# Substitutions in a nanobody against GreA

The starting design is a nanobody (VHH) directed at transcription elongation factor GreA from Synergistota. All structures and binding changes here are computed, not measured.

Target sequence: MSMQRTQHDDVILMTKEGYQKLRAELIKLRSDGRSEISKQLEEARSFGDLSENAEYHAAKEAQAKLEARIQFLESQLSKAKIIDNDQIDTSQVTLGTKVTLKDLDLNKEFTYVIVNSEETDPNNHRISVSSPVGQAIIGKAVGDEVIARAPRGIRRLKILRIEI

Starting nanobody: QVQLVESGGGLVQAGGSLRLSCAASESLSSFYWVGWFRQAPGPEREFVATILTRSGSAYYRNSVKGRFTISRDNAKNTVYLQMNNMKPEDTAVYYCAALELLSGSGTRARRYWGQGTQVTVSS

The predicted pose of the binder on its target:
Amino acid sequence: MSMQRTQHDDVILMTKEGYQKLRAELIKLRSDGRSEISKQLEEARSFGDLSENAEYHAAKEAQAKLEARIQFLESQLSKAKIIDNDQIDTSQVTLGTKVTLKDLDLNKEFTYVIVNSEETDPNNHRISVSSPVGQAIIGKAVGDEVIARAPRGIRRLKILRIEI
Amino acid sequence: QVQLVESGGGLVQAGGSLRLSCAASESLSSFYWVGWFRQAPGPEREFVATILTRSGSAYYRNSVKGRFTISRDNAKNTVYLQMNNMKPEDTAVYYCAALELLSGSGTRARRYWGQGTQVTVSS
Repeated sequence: MSMQRTQHDDVILMTKEGYQKLRAELIKLRSDGRSEISKQLEEARSFGDLSENAEYHAAKEAQAKLEARIQFLESQLSKAKIIDNDQIDTSQVTLGTKVTLKDLDLNKEFTYVIVNSEETDPNNHRISVSSPVGQAIIGKAVGDEVIARAPRGIRRLKILRIEI
Repeated sequence: QVQLVESGGGLVQAGGSLRLSCAASESLSSFYWVGWFRQAPGPEREFVATILTRSGSAYYRNSVKGRFTISRDNAKNTVYLQMNNMKPEDTAVYYCAALELLSGSGTRARRYWGQGTQVTVSS
């Protein structure tokens, strides 16, 4: 009677572009990354005893970082749920929304797409939900005014539009 | 402790109609969306329809647009799927699903599933 049951799974929301980016990184690390580490370890072992401690330990550290990144990406991708445009709620700021903000101190408008922290691309106006601006505006609606506490100071922002 | 309970499945003739219900154990507003997926014999559940709980906007798989309508009754914590002009290819186990956004980053979520209800469309 294990029923019942609340069947559930935990998922990590991301855009399609973000998923594809992480998948491409994983493939490269599994192939090129592992090959490079194997060469570094082989070279470290070819040195005499005096140099082996430093160079071998550096290569082992690099290996550990590589494998940790691979495991992280495998976990993220296995739990990923790509946000379909058909499932984005534009009545509030959520992951995947395109948000136009007015900086009330500068009297200037900025537009950002809100993304997972692994998908951040400031050059293309994609900011993380975990950034100071992202955290201030997540869940807010058009017309709301918020305060974001950024490293360079406090920003007063008004949400002008939320779209896909 | 979230529970989703489907009802309303059964046997229907091609061209007929059925209405599915999904009763949630808590307020629909605790979820980002509630919706329906279906699984025919085969490997995966396919999206059928969702309704966003804040806006009420509804979204549909292309093959059911114009035939199926998702709706809700917030007072009863219930989401409905009205299925009209049913076809044999609509035969499947229909699952209610709901997505809860976990607090903090807004990037983590929990997706709940009901037990499913069988819908069979005979020709």

Numbering is sequential along each chain, with no antibody scheme. CDR3 pairs with a target strand: binder T107, A109, R111 and framework W113 form backbone hydrogen bonds with target L13, V11, D9 and Q7, respectively. Binder Y32 in CDR1 and L52, R54 and Y59 in CDR2 meet the target loop around D86 to T94. Each variant is built on the baseline, the best design so far.

## Y32L/L52I/G106Q

Binder Y32 hydrogen-bonds to target T94 and the D89 backbone, binder L52 rests against target Q87 and D89, and G106 in CDR3 grazes target L13 and L95. With these three substitutions, the nanobody is predicted to bind far less readily, and the baseline stays.

No reliable pose emerges. Losing the tyrosine's hydrogen bonds or crowding the glycine site could be responsible.

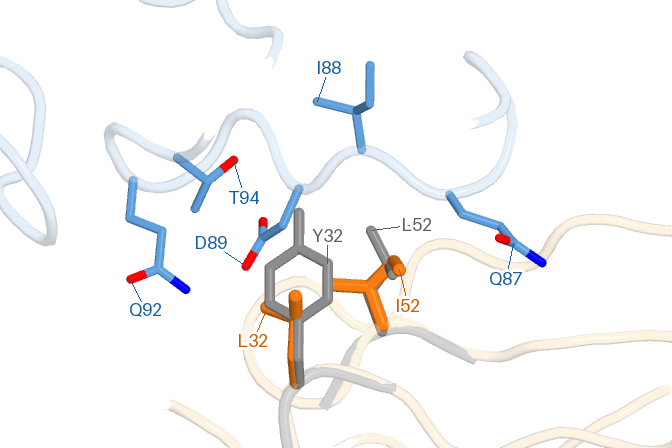
Y32L and L52I overlaid on the baseline pose near target Q87, D89 and T94, with old side chains gray, new ones orange and target residues blue. The close-ups each come from a single predicted structure, whose polar contacts are dashed; the text counts only contacts that most of the models share.

## L52I

This variant changes only the CDR2 leucine beside target Q87 and D89. The predicted effect on binding is favorable, and L52I enters the baseline.

Isoleucine keeps both contacts. Binder W33 now reaches target Q87, and binder F47 and T50 engage target D86, while binder V2 loses its hydrogen bond to target T6. Branching closer to the backbone may help this face settle against the loop.

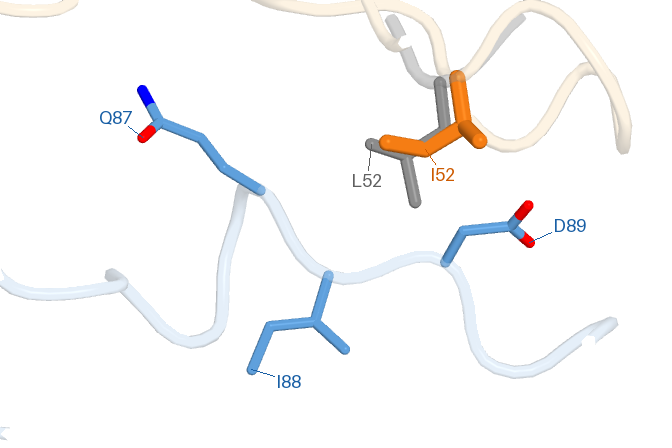
L52I beside target Q87, I88 and D89.

## Y112S

Y112 in CDR3 lies against target T6 and H8. Consider serine here, which tends to leave predicted binding about where it is. The baseline keeps tyrosine.

Serine hydrogen-bonds to target H8, as do binder Q1 and V2. These polar contacts may offset the lost ring packing.

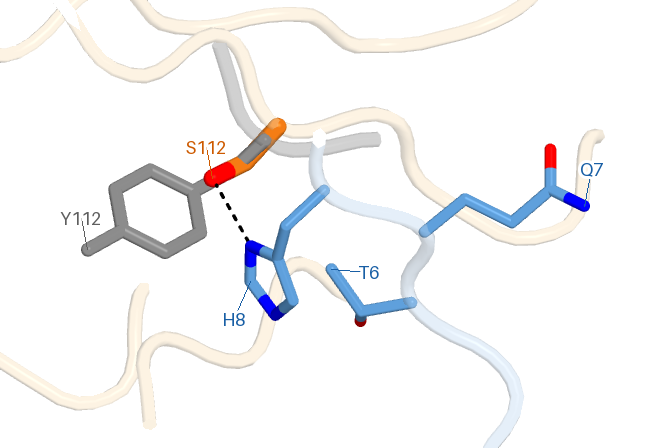
Y112S beside target T6, Q7 and H8.

## Y32L/E100L/R111L

Binder Y32 hydrogen-bonds to target D89 and T94. In CDR3, E100 has no lasting target contact, while R111 forms a salt bridge with target D9 near the like-charged target K81. If all three become leucine, GreA is expected to find the nanobody a looser partner, so none is kept.

Binder L32 still touches target D89 but makes no hydrogen bonds, and binder L111 retains only the backbone bond to target D9. The lost polar interactions plausibly contribute, though the three effects cannot be separated.

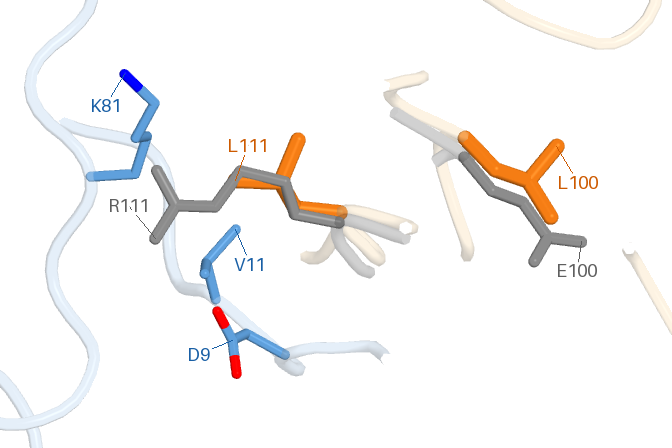
R111L and E100L, shown with target D9, V11 and K81.

## G104L

G104 in CDR3 only brushes target I138. Carrying leucine there, the nanobody is predicted to bind much less readily, and glycine stays.

The variant has no dependable pose to explain this. A bulky side chain may not fit, or the loop may need glycine's backbone freedom.

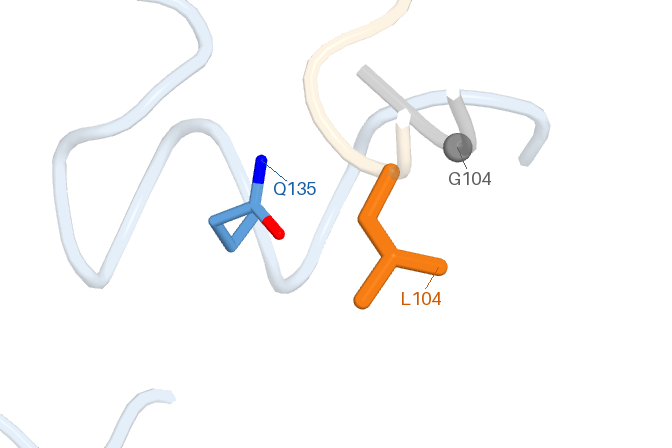
G104L near target Q135.

## Y59H/R111F

Y59 in CDR2 contacts target D86 and hydrogen-bonds to the target I88 backbone; binder R111 pairs with target D9, close to K81. The computed effect of this pair is favorable, and both substitutions join the baseline.

Histidine keeps the target D86 contact without the hydrogen bond. Phenylalanine gives up the salt bridge, preserves the backbone pairing and lies against target K81. Binder L4 also gains contact with target T6. Trading charge repulsion for ring packing along the lysine may help, but neither substitution is tested alone.

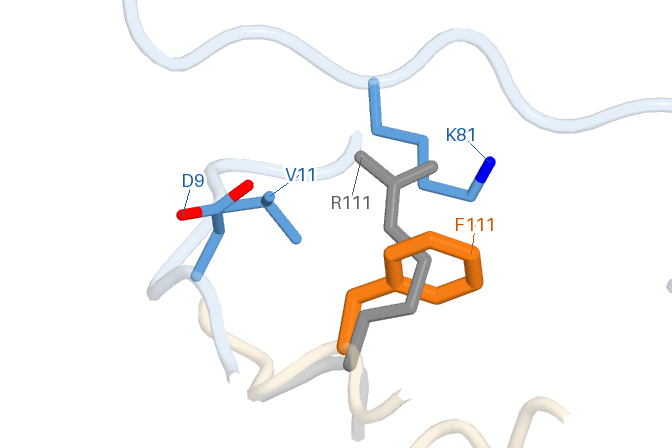
R111F beside target D9, V11 and K81.

## I52N/G104N/F111L

Binder I52 touches target Q87 and D89, binder G104 skims target I138, and binder F111 leans on target K81. Taken together, these substitutions tend to worsen predicted binding and are dropped.

Binder N52 hydrogen-bonds to the target Q87 backbone, but binder F47 and T50 let go of target D86. Binder N104 remains marginal, and L111 misses target K81. New hydrogen bonds elsewhere apparently fail to repay the lost packing, although replacing glycine may also cost something.

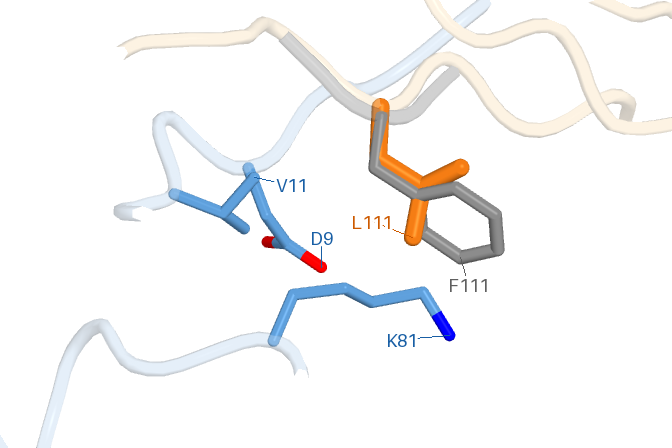
F111L beside target D9, V11 and K81.

## A58P/T107V

A58 in CDR2 makes no consistent target contact. T107 in CDR3 pairs with the target L13 backbone and touches target N116. If both substitutions are introduced, GreA is predicted to find an essentially unchanged partner, and the baseline stands.

Proline adds no contact. Valine preserves threonine's interactions and also reaches target L95, which here brings no evident net benefit.

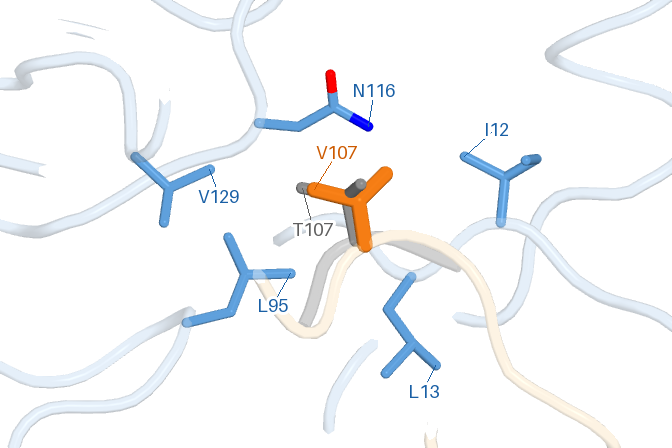
T107V among target L13, L95, N116 and V129.

## W33S

W33 in CDR1 sits against target Q87. With serine in its place, the nanobody is predicted to bind far less readily, so tryptophan remains.

Serine makes no stable target contact. Binder F47 and T50 also lose target D86, and binder I52 loses target Q87. The large indole ring therefore seems to support a whole patch beyond its own contact.

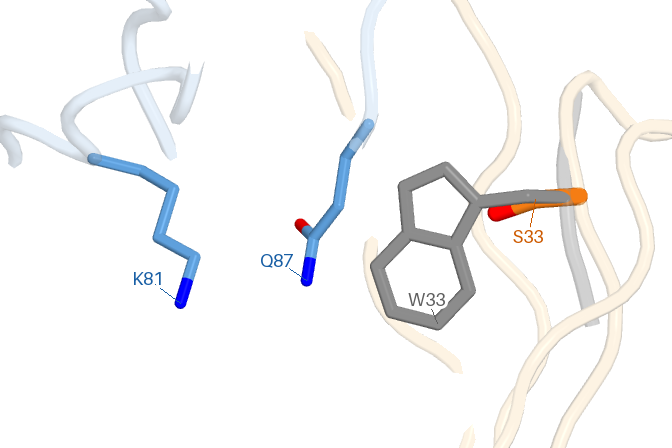
W33S near target K81 and Q87.

## W33A/H59Y/F111R

Binder W33, H59 and F111 touch target Q87, D86 and K81, respectively. This variant shortens the first and restores the starting residues at the other two. Its predicted effect is strongly unfavorable, and it is set aside.

No trustworthy pose is available. Removing tryptophan could suffice, judging by W33S, but undoing the beneficial pair may contribute too.

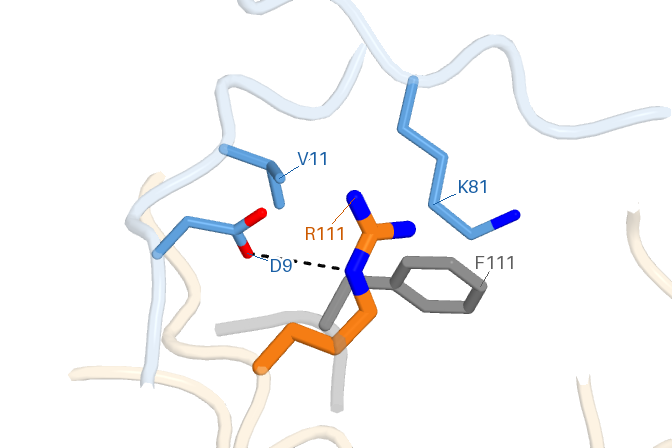
F111R beside target D9, V11 and K81.

## T53S/S105D/T107V

T53 in CDR2 has no persistent target contact. In CDR3, S105 touches target V129, and T107 meets target L13 and N116. Consider the three substitutions together: they tend to improve predicted binding, and all enter the baseline.

Binder S53 still lacks a contact, D105 stays against target V129, and valine again adds target L95. These contacts do not readily explain the gain. Since A58P/T107V is neutral, T53S or S105D may matter, or proline may have masked a benefit from valine.

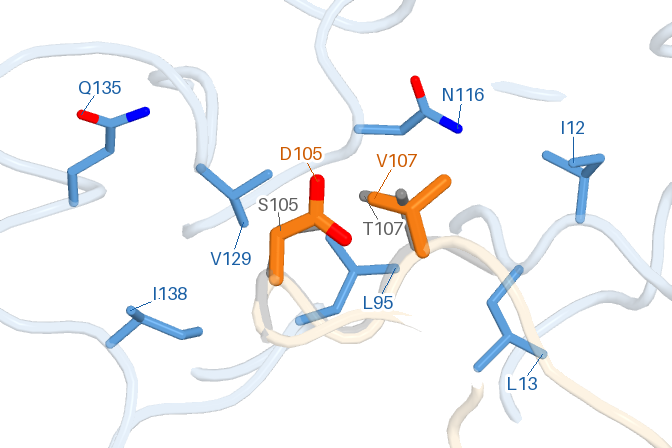
T107V and S105D with target L13, L95, N116 and V129.

## L101Q/R110Y

In CDR3, L101 lightly contacts target L13, while R110 lies against target H8 and forms a salt bridge with target D10. If both are replaced, GreA is expected to find a much looser partner. Neither substitution is kept.

Glutamine has no steady contact, and tyrosine touches target H8 and D10 without pairing charges. Binder Y32 also loses its bond to target T94, and binder A109 its packing with target L13. The missing salt bridge is a likely cause, though L101Q could also disturb the loop.

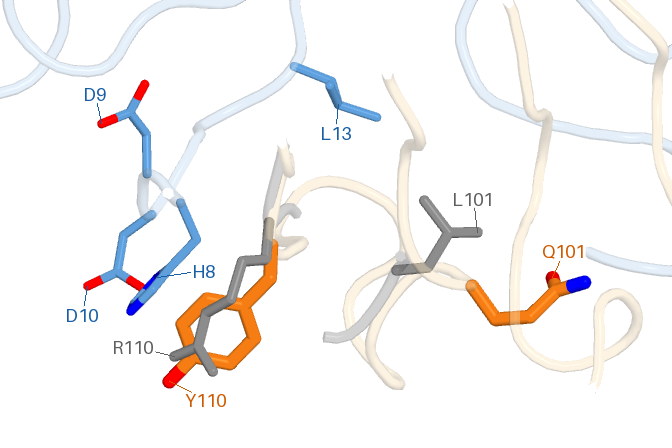
R110Y and L101Q with target H8, D10 and L13.

## A109L

A109 in CDR3 pairs with the target V11 backbone and nestles against target L13. Given leucine here, the nanobody binds far less readily in the prediction, and alanine stays.

The complex cannot be placed with confidence. The paired strands may leave room for little more than a methyl group.

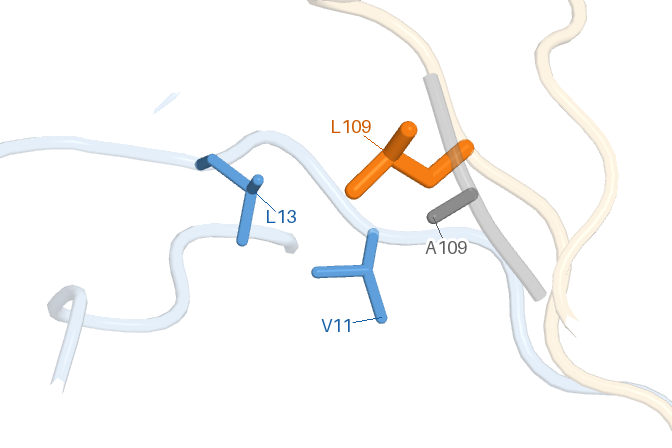
A109L beside target V11 and L13.

## W33S/H59Y

Binder W33 contacts target Q87, and binder H59 contacts target D86. The modelled effect on binding is strongly unfavorable, leaving the baseline as it is.

Tyrosine reaches both target residues, but serine reaches neither. Binder F47 loses target D86, and binder Y32 loses its bond to target T94. A ring at binder position 59 apparently cannot stand in for the tryptophan.

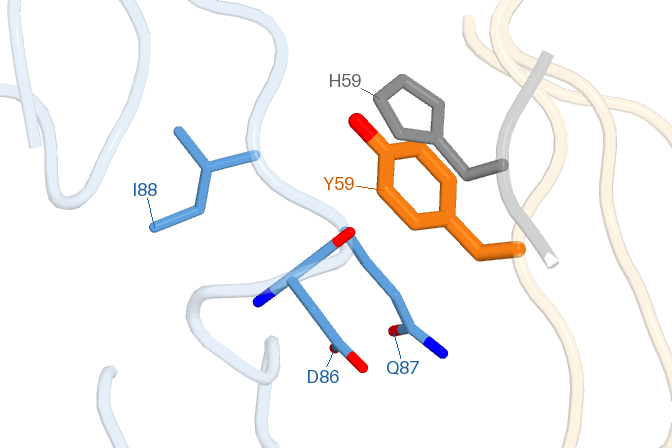
H59Y beside target D86, Q87 and I88.

## I52K

I52 in CDR2 rests on target Q87 and D89. Lysine here tends to worsen predicted binding and is not adopted.

It keeps both contacts and adds a hydrogen bond to the target D86 backbone, yet binder W113 loses its packing along target Q7, H8 and D9. Although a positive charge looks suited to this acidic loop, accommodating lysine may shift the nanobody at the strand's expense.

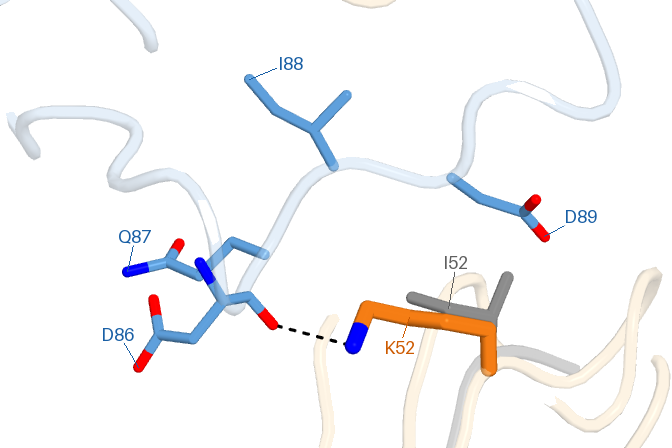
I52K beside target D86, Q87 and D89.

## L52I/T53S/Y59H/S105D/T107V/R111F

The best design overall carries these six substitutions. It has a confidently modelled interface and is predicted to bind far better than the start.

Final sequence: QVQLVESGGGLVQAGGSLRLSCAASESLSSFYWVGWFRQAPGPEREFVATIISRSGSAHYRNSVKGRFTISRDNAKNTVYLQMNNMKPEDTAVYYCAALELLSGDGVRARFYWGQGTQVTVSS

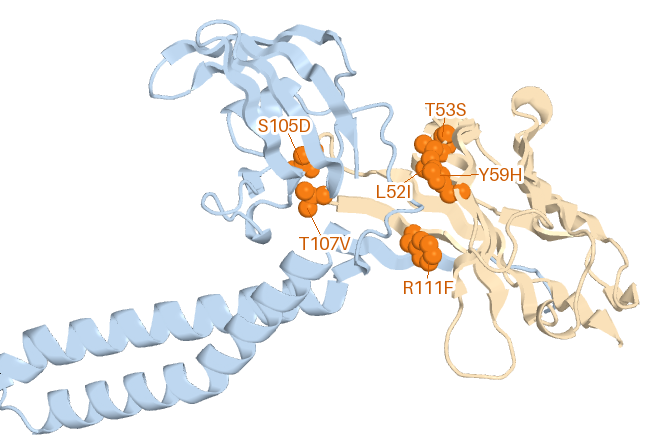
The final complex, with GreA pale blue, the nanobody pale orange and side chains that differ from the start as orange spheres.

## What GreA wants from a binder

The predictions favor a binder that holds both the target's N-terminal strand and its D86 to T94 loop. Along the strand, they favor backbone pairing through binder positions 107, 109, 111 and 113, a small side chain at 109 and probably arginine at 110 opposite target D10. Binder F111 against target K81 and binder V107 against target L95 fit well, though their gains come only in combinations. Binder position 112 tolerates serine.

At the loop, the predictions favor binder W33 and I52 packed around target Q87, with binder F47, T50 and H59 meeting target D86. The hydrogen-bonding binder Y32 also appears worth keeping, although it is never changed alone.

They disfavor shrinking binder W33, placing leucine at 104 or 109, and putting lysine or possibly asparagine at 52. Extra hydrogen bonds are a poor guide to predicted binding when established packing is lost elsewhere.